User: The target is bS18, a protein of the small ribosomal subunit, from Actinomycetes. The binder is a nanobody.

Target sequence: MPSERRTRDRKPPRRFANPLGEADHVDYKDVDLLRRFLSEKGKIRSRRVTRITARQQRLVAAAVKNAREMALLPYPGPHSGR

Starting binder: EVQLVESGGGLVQPGGSLRLSCAASGRTFSILAMAWFRQAPGQEREFVAGINWNSGTTLYADSVRGRFTNSRDNSKNTLYLQMNSLRAEDTAVYYCAAIVRYQYGRGSIESYFQYWGQGTLVTVSS

Predicted complex (target, then binder):
Amino acid sequence: MPSERRTRDRKPPRRFANPLGEADHVDYKDVDLLRRFLSEKGKIRSRRVTRITARQQRLVAAAVKNAREMALLPYPGPHSGR
Amino acid sequence: EVQLVESGGGLVQPGGSLRLSCAASGRTFSILAMAWFRQAPGQEREFVAGINWNSGTTLYADSVRGRFTNSRDNSKNTLYLQMNSLRAEDTAVYYCAAIVRYQYGRGSIESYFQYWGQGTLVTVSS
Repeated sequence: MPSERRTRDRKPPRRFANPLGEADHVDYKDVDLLRRFLSEKGKIRSRRVTRITARQQRLVAAAVKNAREMALLPYPGPHSGR
Repeated sequence: EVQLVESGGGLVQPGGSLRLSCAASGRTFSILAMAWFRQAPGQEREFVAGINWNSGTTLYADSVRGRFTNSRDNSKNTLYLQMNSLRAEDTAVYYCAAIVRYQYGRGSIESYFQYWGQGTLVTVSS
């Protein structure tokens, strides 16, 4: 048992916080999550906008591809995604 | 309109194999993707395996990867699920489901499927 209690009540910087934190897996079945990384036209948003790591961006891209294969998300187009 | 009919369920011993079939009929040209779901008593329905109906690309839940194989026969509009190395926790009613149009919805993955079969029971017991 630890002999002292430690508090983690410091808030992370909100301005540049990574919305995935330290996630190392992205589930293609979590369609609500994946939509947050898509533009209104259904394109995957750039890292400049998503503020996730390069590795996480590749995981999101792979999950979105799988979701599109399952017809859970549309491919990009003028009226897709909405 | 699409109709889906599952078959091939039954009683099997742990470590055994079983093959499920799902025959699609009606407006099958509209099918974009198909999937297997399962529901054990007292549990939420869960995704097992999916397939893009045109490309044949398959995806699996982590719990069945390496043990289950999803495949199709284009000439018969039939989806198959080969289940190997069966375990007691695979006991469930297995449902076939289809997506025929994209939906702009929210919620769990099963809410995106428009057509469902009546289910076929798989029991894995010694």

Where is the site?

Advisor: It spans the target's helical V31, D32, R35, N66, E69 and M70, and loop residues including Y28, K29 and A71 to P74. Numbering runs sequentially along each chain. All structures and outcomes here are computed predictions, untested by experiment.

User: Should the T57F/Y104R/R106V variant bind worse than the starting design?

Advisor: No, it is predicted to bind better and becomes the running best. In CDR2, F57 rests against target E69 without threonine's hydrogen bond. In CDR3, R104 lies against target R35 despite their like charges, while V106 makes no lasting contact. Binder S55, G105 and G107 also lose hydrogen bonds, so the contacts do not explain the gain.

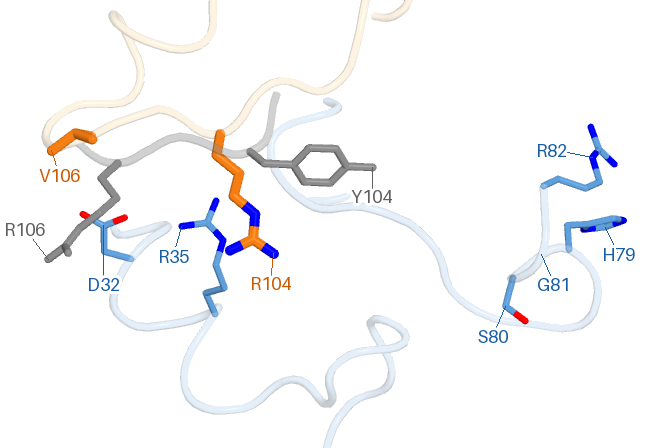
Y104R and R106V near target D32, R35 and R82, with old side chains gray, new ones orange and target residues blue. The close-ups each come from a single predicted structure, whose polar contacts are dashed; the text counts only contacts that most of the models share.

User: Is the effect of G50Y on affinity positive, negative, or null?

Advisor: Strongly negative, by prediction. G50 in CDR2 only grazes target M70, and with tyrosine there no reliable complex emerges. There is probably too little room for a ring.

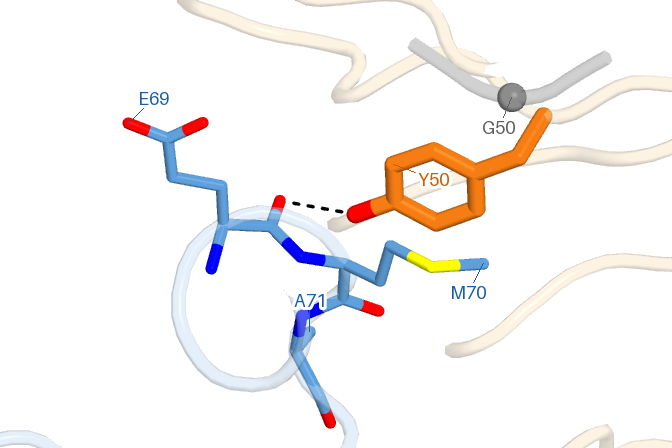
G50Y beside target E69, M70 and A71.

User: Suppose A35P/G50K/S55D were introduced. What would happen to binding?

Advisor: It would probably weaken greatly, and the binder finds no convincing placement. Lysine may crowd position 50, aspartate may repel target E69, and proline may distort the binder's strand at 35. These effects cannot be separated.

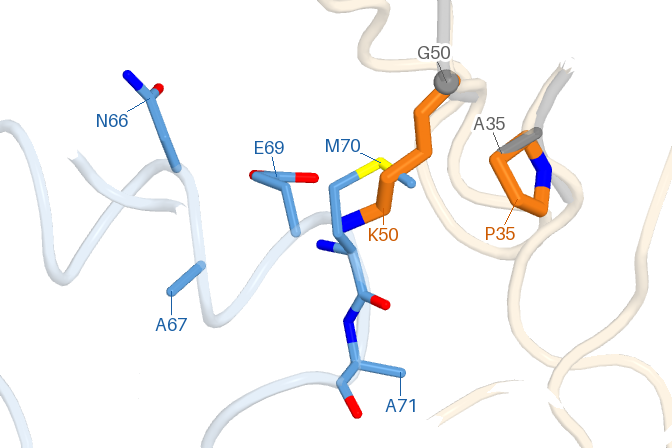
G50K and A35P, laid onto the earlier design's pose, with target N66, E69 and M70.

User: Should I51V/I99Y/Y112M bind worse than the running best?

Advisor: Yes, it is predicted to be far worse, with no dependable pose. Binder I51 hardly meets the target, but I99 sits against target A71, and Y112 covers target V31 and L72 while hydrogen bonding to R35. Disturbing those CDR3 contacts is a plausible cause.

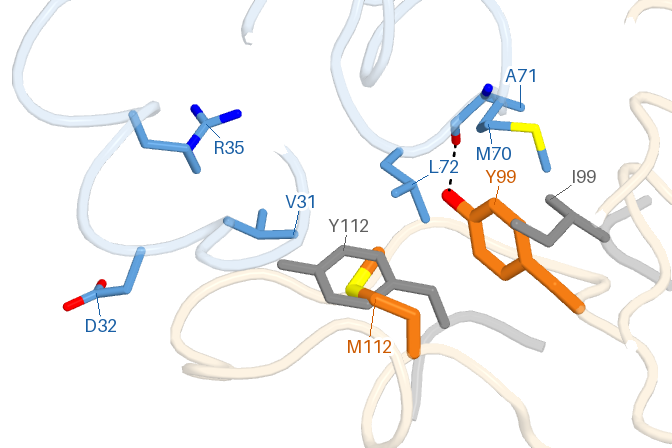
Y112M and I99Y with target V31, R35, A71 and L72.

User: Is S55N/F57Y/Y102M positive, negative, or null for affinity?

Advisor: Null, as modelled, so the running best stays. N55 hydrogen bonds to target E69, and Y57 to target K65 and N66. M102 keeps touching target L73 and P74 and adds A71, but gives up L72 and tyrosine's bond to R35. Gains and losses may cancel.

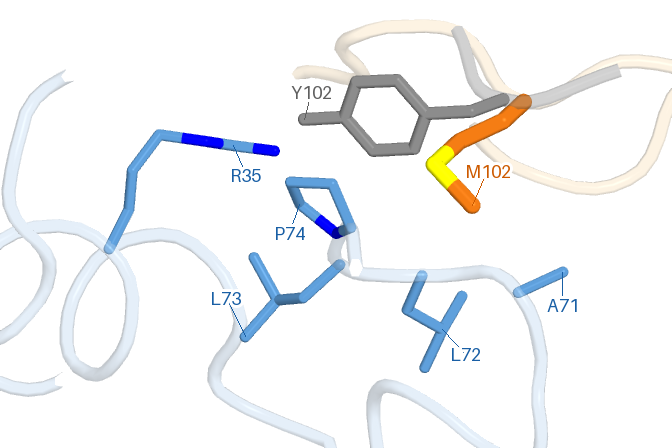
Y102M with target R35 and A71 to P74.

User: What would I51E/F57H/G105Y do to binding?

Advisor: It would likely weaken sharply. H57 still leans on target E69, binder S55 regains its bond to it, and the Y105 backbone bonds to target R35, though binder R104 slips off R35. These shifts hardly explain the drop. Position 51 usually faces a nanobody's core, where glutamate could be costly.

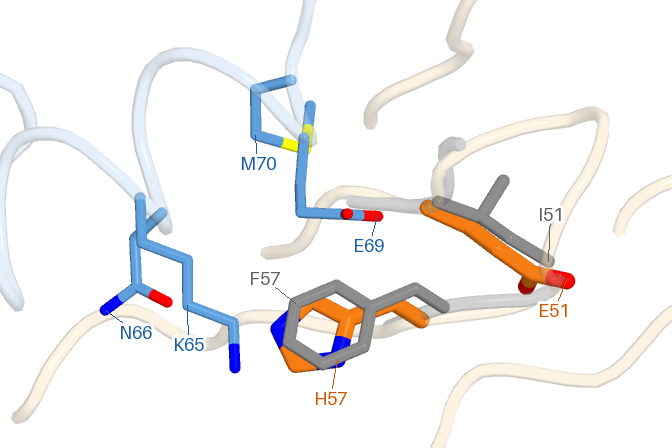
F57H and I51E near target N66, E69 and M70.

User: Should Y102L bind worse than the running best?

Advisor: No, it is expected to bind about the same, and the running best stands. Leucine loses the hydrogen bond to target R35 but covers target A71 through P74. Nonpolar contact with this loop seems sufficient here.

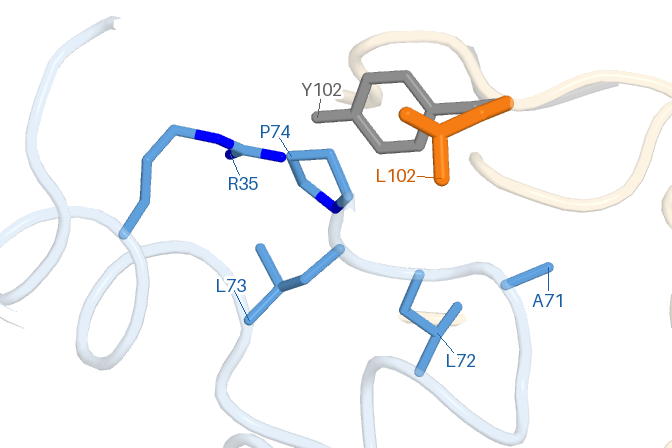
Y102L with target R35 and A71 to P74.

User: Is the effect of F57Y/L59I/I109R positive, negative, or null?

Advisor: Negative, in the prediction. Y57 hydrogen bonds to target N66, and I59 keeps leucine's contacts with target Y28, N66 and M70. R109, however, abandons target K29 and L72, and binder Y102 comes away from target L73 and P74. Arginine beside a lysine and a leucine is the likeliest culprit, though it is not isolated.

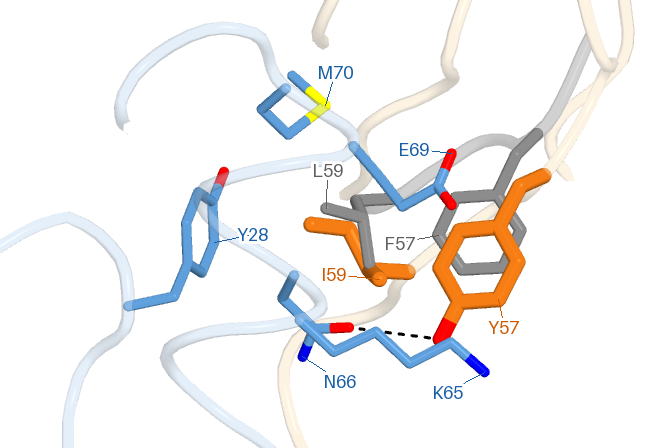
L59I and F57Y with target Y28, K65, N66, E69 and M70.

User: Suppose I99K/I109R/F113Y went in. What then?

Advisor: Predicted binding falls steeply, and no trustworthy pose remains. Binder F113 has no lasting target contact to lose, but both isoleucines, which touch target A71 and L72, become charged. That probably suits this nonpolar patch poorly.

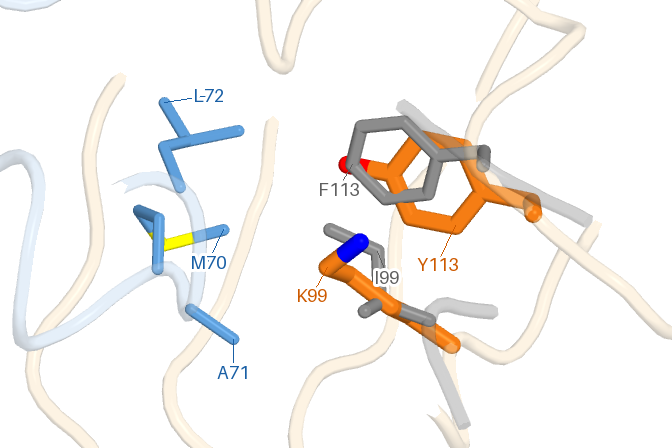
I99K and F113Y near target M70, A71 and L72.

User: Should Y102P/Y112T/F113R bind worse than the running best?

Advisor: Yes, far worse by prediction, with the docking left uncertain. The variant removes the tyrosines that contact target L72 and R35, and proline may also bend CDR3. No single swap can be blamed.

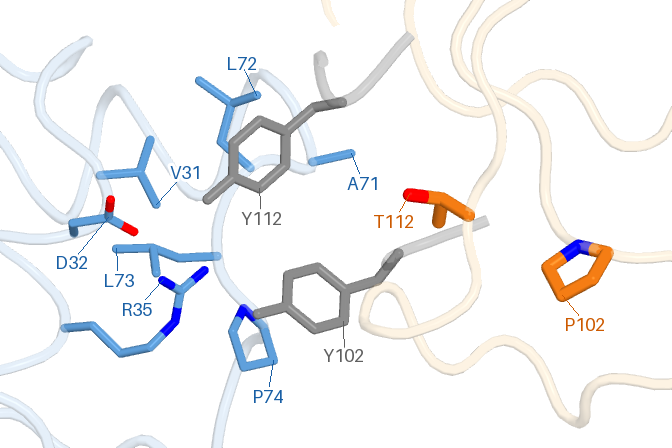
Y102P and Y112T, laid onto the earlier design's pose, with target V31, R35, L72 and P74.

User: Is A33T positive, negative, or null for affinity?

Advisor: Positive, as computed, making this variant the running best. In CDR1, threonine keeps alanine's contact with target M70 and adds a hydrogen bond to its backbone. A small hydroxyl-bearing side chain appears well suited to this exposed backbone at the end of a helix.

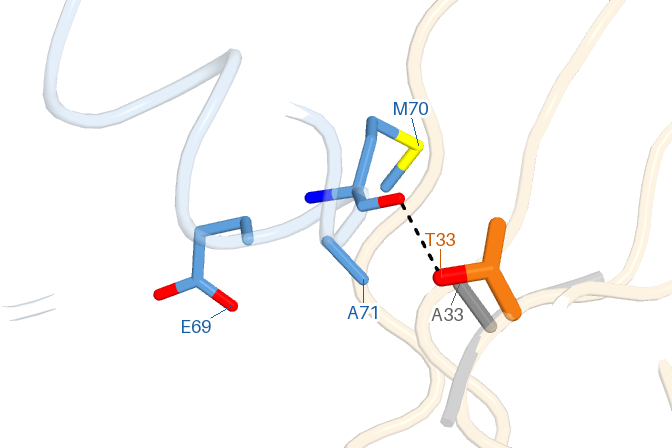
A33T beside target E69, M70 and A71.

User: What would happen to binding with Y112E?

Advisor: It would probably weaken a great deal. Glutamate forms a salt bridge with target R35 and still touches L72, but loses V31. The charge pair apparently cannot replace tyrosine's broad cover of the nonpolar surface.

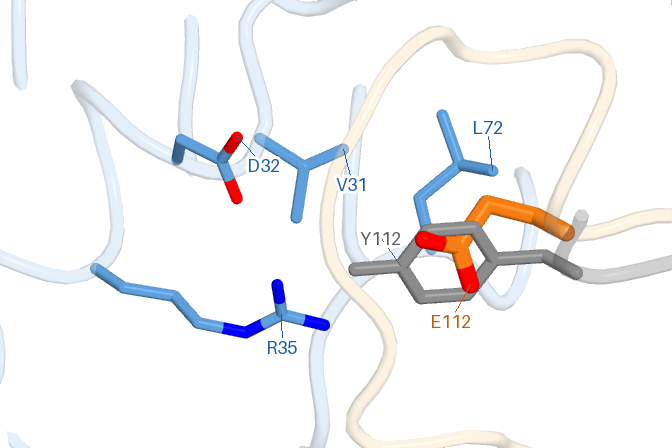
Y112E with target V31, D32, R35 and L72.

User: Should G105A/V106A/S111K bind worse than the running best?

Advisor: No, it is predicted to bind better and takes over as the running best. The A105 backbone hydrogen bonds to target R35, A106 brushes target D32, and K111, like the serine before it, makes no persistent contact. Alanine may steady CDR3 better than glycine, but no swap earns the credit alone.

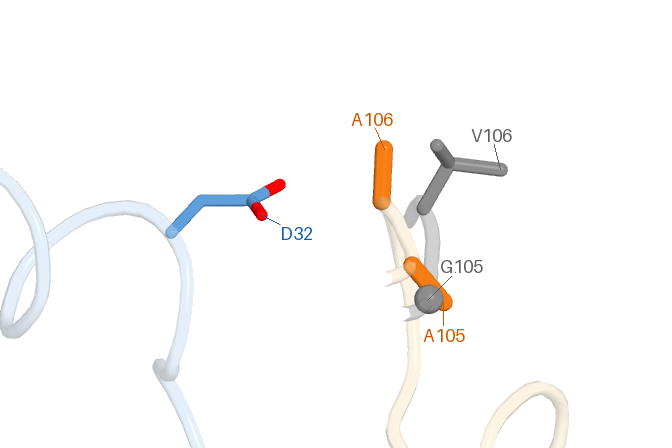
G105A and V106A near target D32.

User: Is G50S/A105L/Y112K positive, negative, or null?

Advisor: Its predicted effect is strongly negative. S50 fits against target M70, but L105 loses the backbone bond to target R35. K112 keeps contact with target V31 and L72 while bringing positive charge near R35, and binder Y102 loses its bonds to target R35 and R82. Disruption around R35 may be responsible.

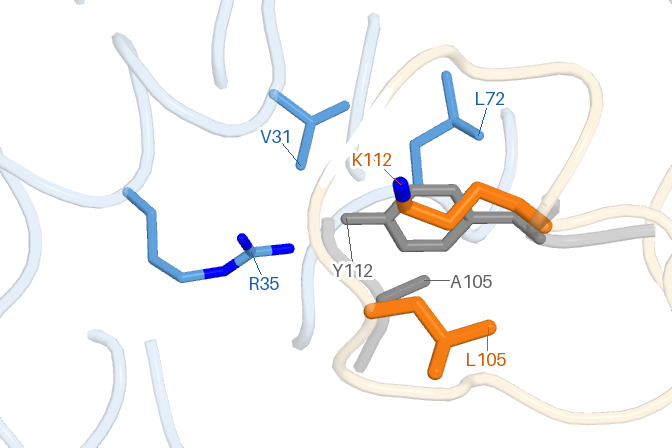
Y112K and A105L with target V31, R35 and L72.

User: Suppose N52S/I99M/Y112F were introduced. How would binding change?

Advisor: It would likely be much weaker, with no credible complex modelled. Binder N52 bonds to both the side chain and backbone of target E69, which serine may be too short to do. Phenylalanine lacks the hydroxyl for target R35, and methionine changes the shape facing target A71. Any of these could contribute.

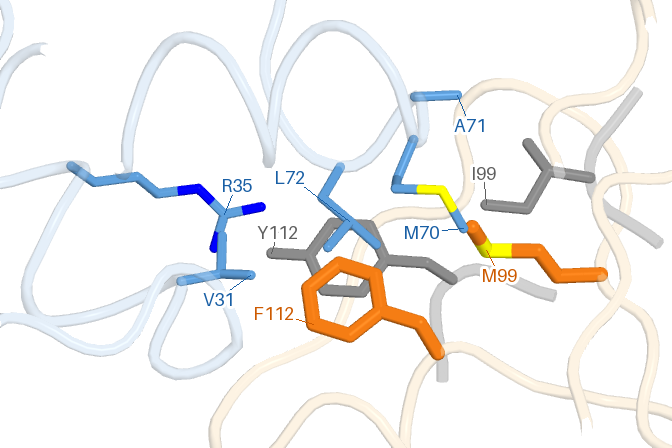
Y112F and I99M with target V31, R35, A71 and L72.

User: Should Y102R bind worse than the running best?

Advisor: Yes, it is expected to bind worse. Arginine hydrogen bonds to the backbone of target R68 and L73 and lies against A71 and Y75. It gives up tyrosine's nonpolar contacts with L72, L73 and P74, and its bonds to R35 and R82. Since leucine is tolerated, the lost nonpolar contact probably matters more.

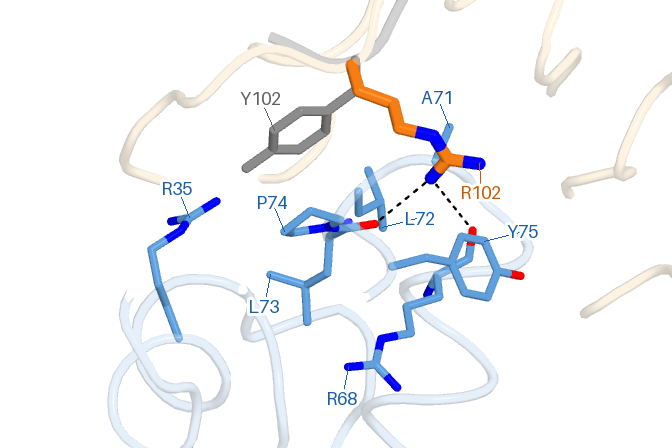
Y102R with target R35, R68 and A71 to Y75.

User: Which design comes out best overall?

Advisor: The one carrying A33T/T57F/Y104R/G105A/R106A/S111K. It is predicted to bind far better than the start, with a confidently modelled interface.

Final binder: EVQLVESGGGLVQPGGSLRLSCAASGRTFSILTMAWFRQAPGQEREFVAGINWNSGFTLYADSVRGRFTNSRDNSKNTLYLQMNSLRAEDTAVYYCAAIVRYQRAAGSIEKYFQYWGQGTLVTVSS

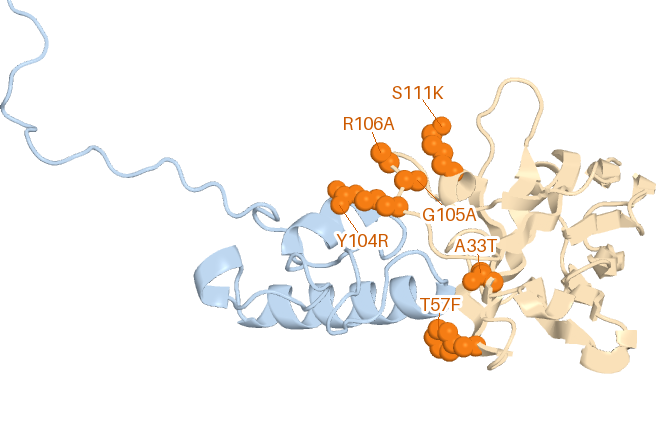
The final complex, target pale blue and binder pale orange, with side chains that differ from the start as orange spheres.

User: What does this target want from a binder?

Advisor: The predictions favor nonpolar cover of target V31 and M70 to P74, bordered by hydrogen bonds to E69, R35 and D32.

In the binder's CDR3, they favor tyrosine at 112, tyrosine or leucine at 102, and isoleucine at 99 and 109, although those isoleucines are only changed alongside other swaps. The backbone at 105 and 107 bonds to target R35 and D32. Elsewhere in the binder, T33 bonds to the backbone of target M70, N52 and F57 engage target E69, and L32, F47 and L59 add nonpolar contact.

They disfavor bulk at binder position 50 and charge at 102 or 112, and probably at 51, 99 and 109 too. A new salt bridge or hydrogen bond does not appear to repay lost nonpolar contact.